# Mutating an antibody Fv against a DUF1636 protein

The target is a DUF1636 domain-containing protein from Alphaproteobacteria.

Target sequence: MTAACMQGCTRSVALSVRAPGKMAYLFGETGIADVVDIVTFIEMYSASPDGDLADARPLGQLRFKAIARIPA

Starting Fv, numbered sequentially along each chain: VH: QVQLQQSGAELVRPGTSVKVSCKASGYDITDYNHQWIKQRPGQGLEWIGVIILVMRDEDYNANFKGKATLTADKSSSIVYMQLSSLTSDDSAVYFCARIMGPAARYLGYWGQGTTLTVSS VL: DVVMTQTPLSLPVSLGDQASISCSSSQSLLDDNGNNKLHWYLQKPGQSPKLLIYKASNRASGVPDRFSGSGSGTYFTLKISRVEAEDLGVYFCSQSLRPPLTFGGGTKLEIK

The two are predicted to dock like this:
Amino acid sequence: MTAACMQGCTRSVALSVRAPGKMAYLFGETGIADVVDIVTFIEMYSASPDGDLADARPLGQLRFKAIARIPA
Amino acid sequence: QVQLQQSGAELVRPGTSVKVSCKASGYDITDYNHQWIKQRPGQGLEWIGVIILVMRDEDYNANFKGKATLTADKSSSIVYMQLSSLTSDDSAVYFCARIMGPAARYLGYWGQGTTLTVSS
Amino acid sequence: DVVMTQTPLSLPVSLGDQASISCSSSQSLLDDNGNNKLHWYLQKPGQSPKLLIYKASNRASGVPDRFSGSGSGTYFTLKISRVEAEDLGVYFCSQSLRPPLTFGGGTKLEIK
Repeated sequence: MTAACMQGCTRSVALSVRAPGKMAYLFGETGIADVVDIVTFIEMYSASPDGDLADARPLGQLRFKAIARIPA
Repeated sequence: QVQLQQSGAELVRPGTSVKVSCKASGYDITDYNHQWIKQRPGQGLEWIGVIILVMRDEDYNANFKGKATLTADKSSSIVYMQLSSLTSDDSAVYFCARIMGPAARYLGYWGQGTTLTVSS
Repeated sequence: DVVMTQTPLSLPVSLGDQASISCSSSQSLLDDNGNNKLHWYLQKPGQSPKLLIYKASNRASGVPDRFSGSGSGTYFTLKISRVEAEDLGVYFCSQSLRPPLTFGGGTKLEIK
């Protein structure tokens, strides 16, 4: 699993999360206020066999920042 | 050209339901969040909620939980808002709007509005 | 909820005047990235709102440079340097930092 900030996690940045054989996710406008929700996302994503998170409600405000889901 | 074309005015009785459509053109609706805004005559704007198609989710203003239901039909490129158990307080103009860009939370594109009149 | 307070409620002007509209918020609108999540819309009579200014000071595409936004945190101003007839209508500020999205009560810009 790879999670990467395209500019820096404390500015208007994109967050990309991917792993082989799993759904990839891209988020924008993330910052320090999102750290708890990002940790939650990583835990759910790691536990998901295909990476497809059917229920996004635990992600709080991070779900409003989703840009894309990209099938494996 | 991004366009949002809403369904026409509705005159309905109290206690019924109505479903307002918002036909999108010029983009793929799954790439952007869509929001709904209420405006009563001579009054300000009130946010109803957002449909978050990327995450297959919706979120609502607490004032509209149980009142409004947001859905979409990706194949026809339409987002919908259903209002239930209508009362005279629901008489208003309703706008659909799309965020300006991905992850933006300001509304760059607005439908023309749909007037709902609830009369007994 | 973030409360948005807009003044004045009505702003009568002559064409060519400068106009100034204020918007305050019950909470800071500055995000972690240094952006103020405060936006301005204009609703002309019989029309839907249209985006004028986003993130406090950025003009939306096609918005004339006589419109300028300023401010940070909890207090923001929209200025129109020379009012034209097409500028008449109701101006709304809006915050997008925290759901529910909330709007100011509106300022009606009108002739005399």

All structures and effects on binding here are computed predictions, not measurements.

## Mutant 1

Heavy Asn33→Val and light Asp32→Met replace two backbone readers: the asparagine hydrogen-bonds to the main chain of target Phe64, the aspartate to that of target Ile32 and Ala33. The predicted loss against the starting design, our first reference, is large. No reliable complex emerges, perhaps because neither new side chain can make those bonds.

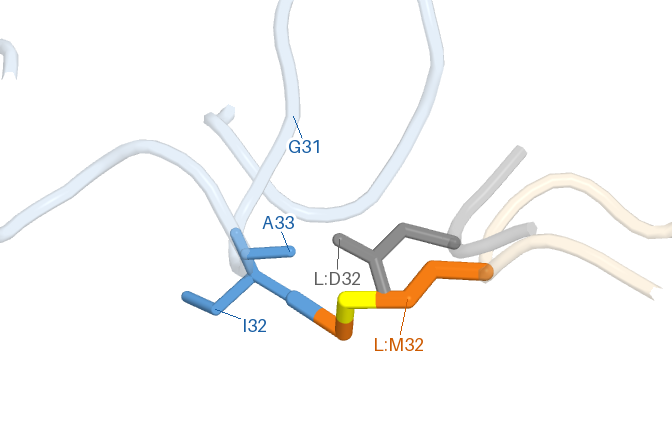
Light Asp32→Met beside target Ile32 and Ala33, with the old side chain gray, the new one orange and target residues blue. In every panel, a dashed line is a polar contact in that particular model; the description keeps to bonds found in a majority of the models.

## Mutant 2

Heavy Asn33→Lys again replaces the bond to target Phe64, alongside heavy Glu58→Tyr, which grazed target Arg63, and heavy Pro102→Thr, which rested against target Ile67. The mutant scores below the reference. Its placement is uncertain, and no single mutation can be blamed.

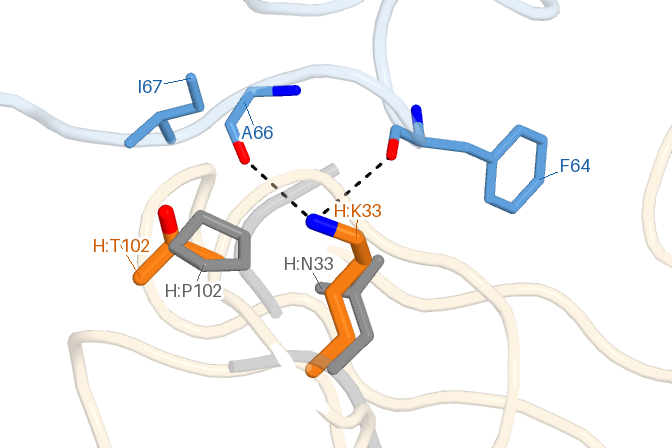
Heavy Asn33→Lys and Pro102→Thr with target Phe64, Ala66 and Ile67.

## Mutant 3

Heavy Asn33→Tyr comes with heavy Met55→Phe and Asp57→Glu. The methionine lay against target Tyr25, Ala56 and Ala66, and the aspartate paired with target Arg63. This comes out far behind in the prediction, without a dependable pose. Three larger side chains may crowd a snug surface.

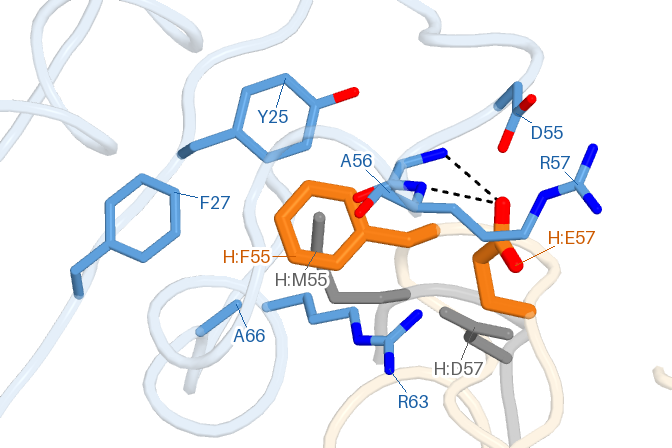
Heavy Met55→Phe and Asp57→Glu near target Tyr25, Ala56, Arg63 and Ala66.

## Mutant 4

Heavy Asp31→Ile and Glu58→Trp replace acids that only brushed target Ile67 and Arg63, respectively. The result is a predicted loss. The Fv cannot be placed reliably, and such marginal contacts do not explain why.

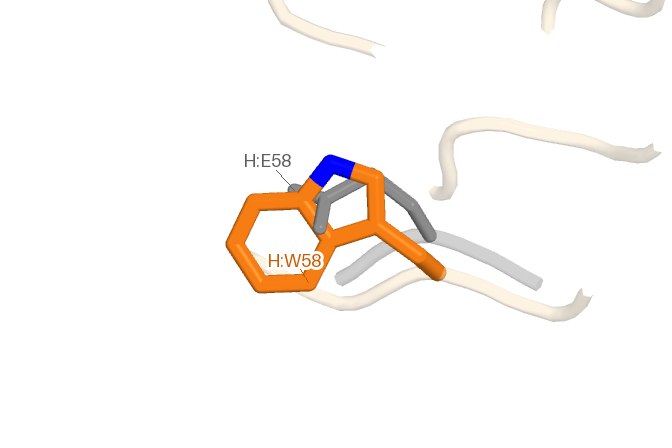
Heavy Glu58→Trp, with no target residue close enough to draw.

## Mutant 5

Light Asn33→Hincreases the size of a residue that touched target Ser12 and hydrogen-bonded to the target Thr30 backbone. The mutant scores level with the reference, which stays. Histidine keeps both contacts and also reaches target Arg11, apparently an even exchange of polar side chains.

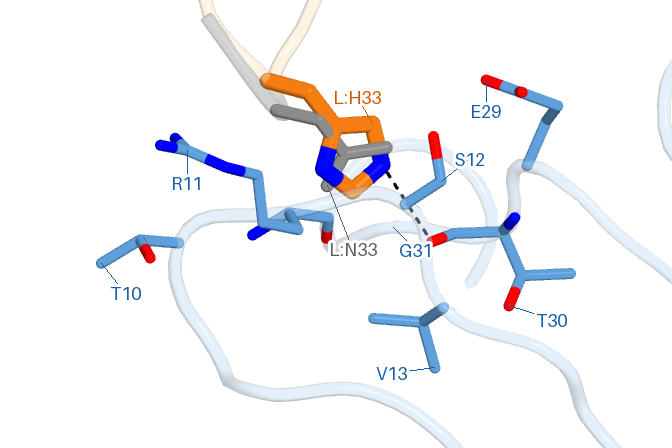
Light Asn33→His with target Arg11, Ser12 and Thr30.

## Mutant 6

Heavy Asp57→Gly removes the side chain that formed a salt bridge with target Arg63. It comes out behind in the prediction, with no settled pose. Glycine offers the arginine no side-chain partner and may also loosen CDR-H2.

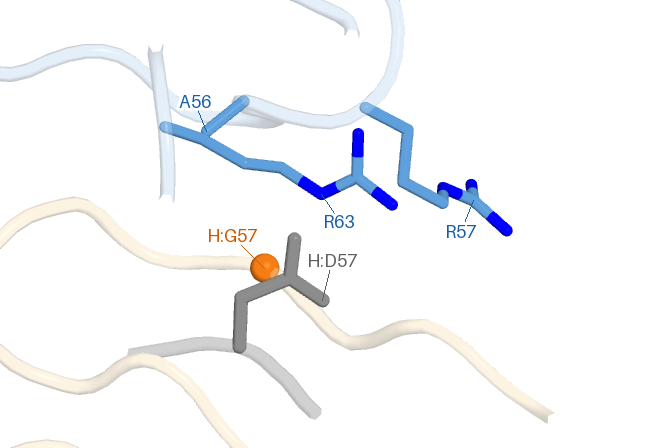
Heavy Asp57→Gly near target Ala56, Arg57 and Arg63.

## Mutant 7

Here we have heavy Val54→Ile, heavy Gly101→Ala and light Lys37→Tyr. The valine lay along target Ala66, Ile67 and Ala68, its backbone bonded to target Arg69. The glycine had no steady contact, and the lysine paired with target Glu29.

Together they give a predicted gain and become the reference. Isoleucine keeps the valine's contacts, perhaps filling that hydrophobic patch better, while the alanine stays out of contact. Tyrosine hydrogen-bonds to target Glu29, and light Lys55 takes over the salt bridge. The credit cannot be divided.

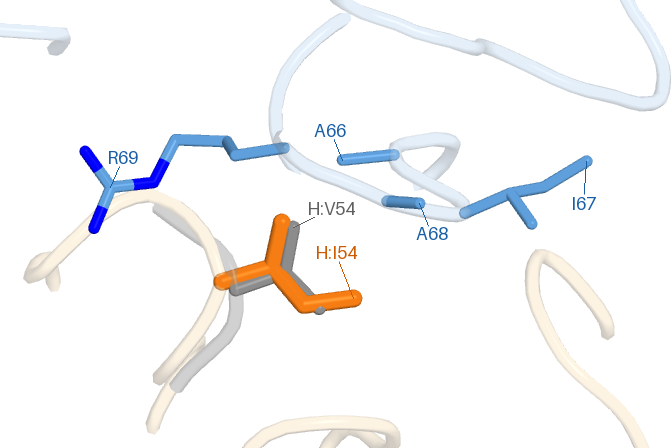
Heavy Val54→Ile along target Ala66, Ile67, Ala68 and Arg69.

## Mutant 8

Heavy Ala103→Tyr enlarges a residue nestled against target Gly28, Lys65 and Ile67, while light Tyr37→Arg replaces the hydrogen-bond partner of target Glu29. The pair scores below the reference. Of the alanine's three partners, tyrosine keeps only Ile67, suggesting that the ring does not fit. Arginine bridges to target Glu29, but light Lys55 loses its own bridge.

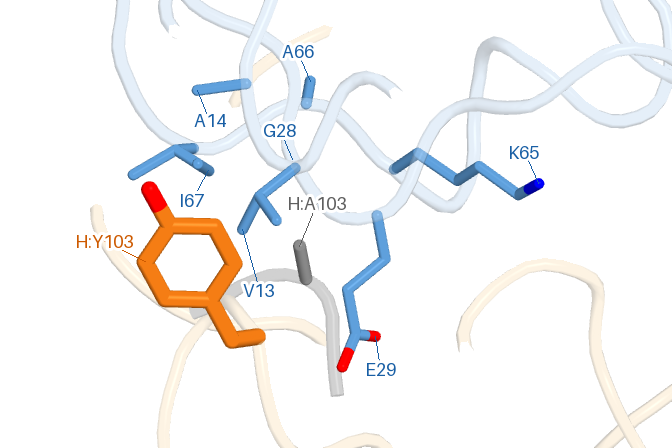
Heavy Ala103→Tyr near target Gly28, Lys65 and Ile67.

## Mutant 9

Light Pro99→Tyr changes a CDR-L3 residue that leaned on target Gln61 and Phe64. It comes out ahead in the prediction and is carried forward. Tyrosine retains the Phe64 contact and adds a backbone hydrogen bond to Gln61. Nearby, light Arg98 reaches target Gln61, and heavy Arg105 pairs with target Glu29. Aromatic packing and a backbone freed from proline's ring plausibly both help.

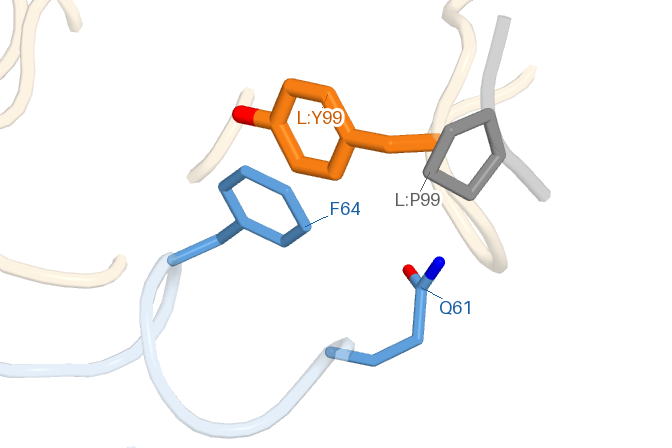
Light Pro99→Tyr with target Gln61 and Phe64.

## Mutant 10

Heavy Ile54→His alters the residue lining target Ala66 to Ala68. With it come heavy Arg105→Leu, where arginine paired with target Glu29 but sat near target Lys65, and light Leu97→Asp, which skimmed target Gln61. A large predicted loss follows, with no trustworthy complex. A polar ring on the hydrophobic patch is one possible cause.

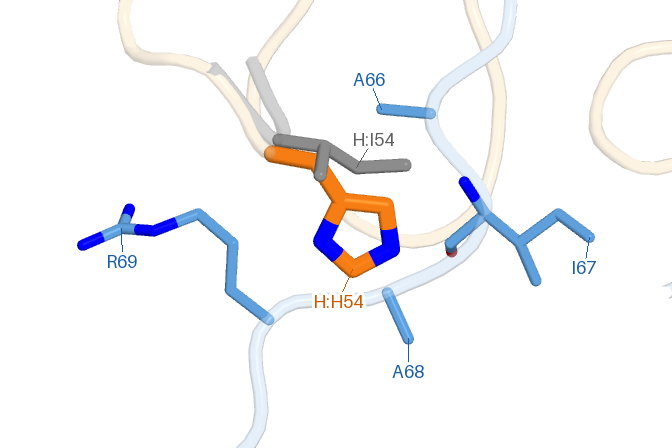
Heavy Ile54→His beside target Ala66, Ile67, Ala68 and Arg69.

## Mutant 11

Heavy Asp57→Asn neutralizes the partner of target Arg63. Light Tyr37→Pro replaces the donor to target Glu29, and light Leu97→Tyr a faint contact with target Gln61. The prediction is about even, so the reference stands.

Asparagine hydrogen-bonds to target Arg63 and touches target Ala56, suggesting that a short polar group can stand in for the charge. Neither new light-chain residue holds a steady contact, and heavy Asn33 loses its bond to target Phe64.

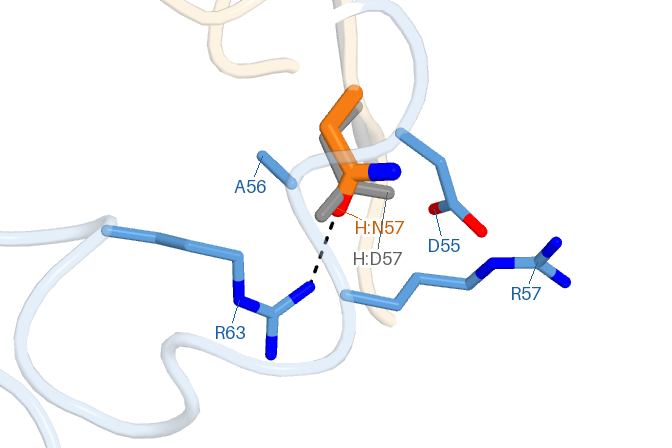
Heavy Asp57→Asn with target Ala56 and Arg63.

## Mutant 12

Heavy Pro102→Thr, against target Ile67, is combined with light Gly34→Phe, which had no steady contact. The mutant falls behind in the prediction. Threonine still meets target Ile67, and phenylalanine just grazes target Arg11. Heavy Asn33 loses its bond, but it also did in mutant 11, so altered loop conformations may be the better explanation.

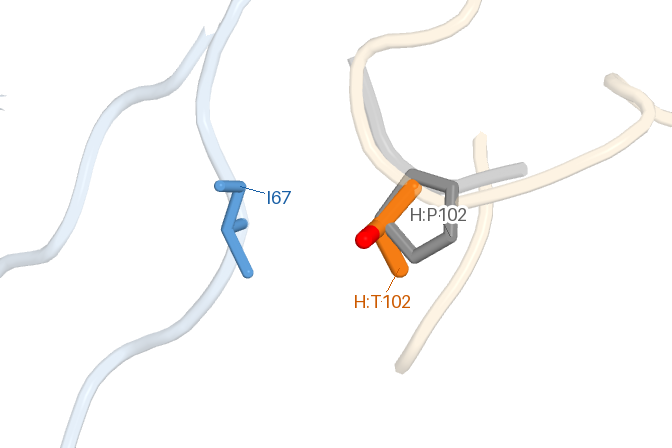
Heavy Pro102→Thr against target Ile67.

## Mutant 13

Heavy Arg105→Ser removes a charge lying between target Glu29 and Lys65, while light Asn33→His revisits the bond to the target Thr30 backbone. The pair scores above the reference and replaces it. Serine makes no steady contact, and histidine keeps the bond while touching target Val13. Relieved repulsion from target Lys65 may contribute, though histidine, neutral in mutant 5, could matter in this new setting.

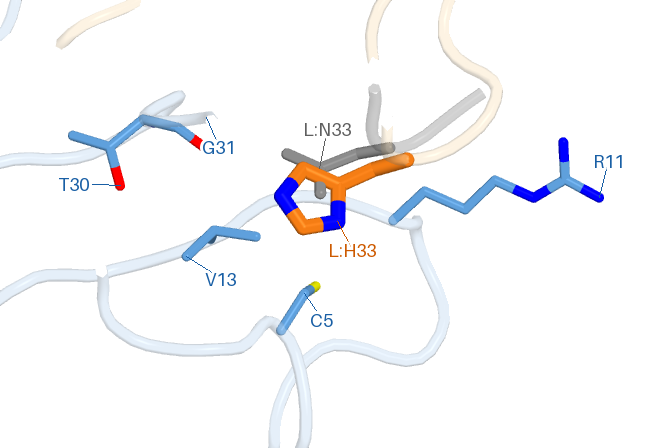
Light Asn33→His with target Val13 and Thr30.

## Mutant 14

Heavy Asp31→Lys reverses a charge that now has no steady contact, and light Leu97→Tyr replaces a glancing touch on target Gln61. They bring a predicted gain and form the new reference. Lysine stays out of contact, tyrosine brushes target Ala33, and light Arg98 regains a contact with target Gln61 lost in mutant 13. These small shifts do not clearly explain the gain.

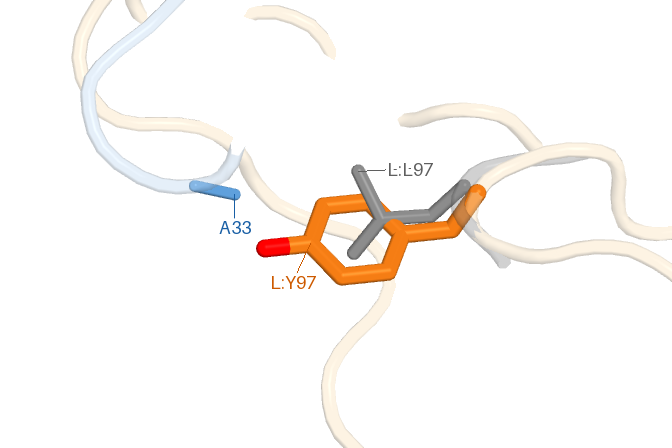
Light Leu97→Tyr near target Ala33.

## Mutant 15

Heavy Asp57→Arg reverses the charge facing target Arg63, and light Tyr97→Pro removes the ring that brushed target Ala33. The mutant scores far below the reference and has no convincing pose. Repulsion between the arginines is a likely contributor, though proline could also distort CDR-L3.

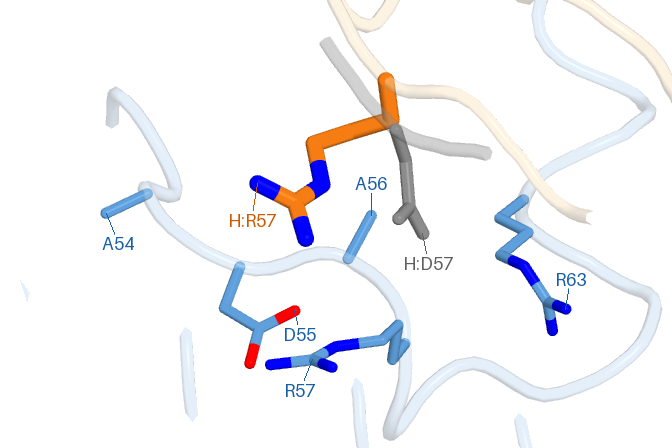
Heavy Asp57→Arg near target Ala56, Arg57 and Arg63.

## The final design

Mutant 14 is the best overall, far ahead of the start in the prediction and with a confidently modelled interface. It carries heavy Asp31→Lys, Val54→Ile, Gly101→Ala and Arg105→Ser, plus light Asn33→His, Lys37→Tyr, Leu97→Tyr and Pro99→Tyr.

Final sequence: VH: QVQLQQSGAELVRPGTSVKVSCKASGYDITKYNHQWIKQRPGQGLEWIGVIILIMRDEDYNANFKGKATLTADKSSSIVYMQLSSLTSDDSAVYFCARIMAPAASYLGYWGQGTTLTVSS VL: DVVMTQTPLSLPVSLGDQASISCSSSQSLLDDHGNNYLHWYLQKPGQSPKLLIYKASNRASGVPDRFSGSGSGTYFTLKISRVEAEDLGVYFCSQSYRYPLTFGGGTKLEIK

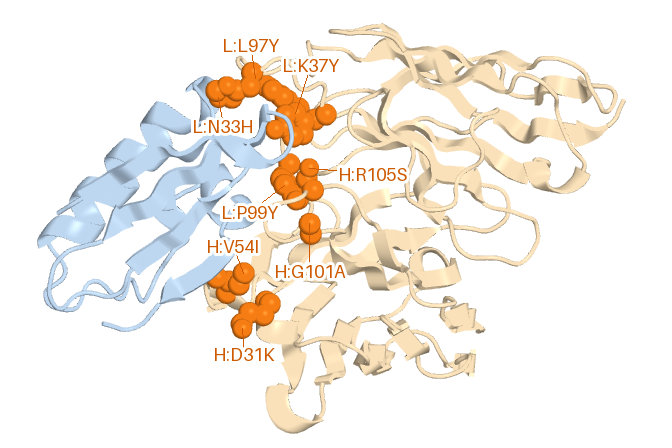
The final complex, with the target pale blue, the Fv pale orange and side chains that differ from the start as orange spheres.

## What this target wants

The predictions favor hydrophobic cover from target Phe64 through Ala68. Heavy Val50, Ile52 and light Tyr99 meet Phe64, while heavy Ile54, Met55, Pro102 and a small Ala103 line the rest. Aromatic light Tyr99 is the only gain traced to a single mutation.

Around that core they favor matched polar partners. Heavy Asp57 and Asp59 face target Arg63, heavy Arg56 faces target Asp52, and light Lys55 and the seemingly replaceable Tyr37 face target Glu29. Heavy Asn33, light Asp32 and light His33 hydrogen-bond to the target backbone.

They disfavor glycine at heavy 57. With less certainty, since these came in combinations, avoid arginine there, histidine at heavy 54, bulk at heavy 103, and replacing heavy Asn33 or Pro102.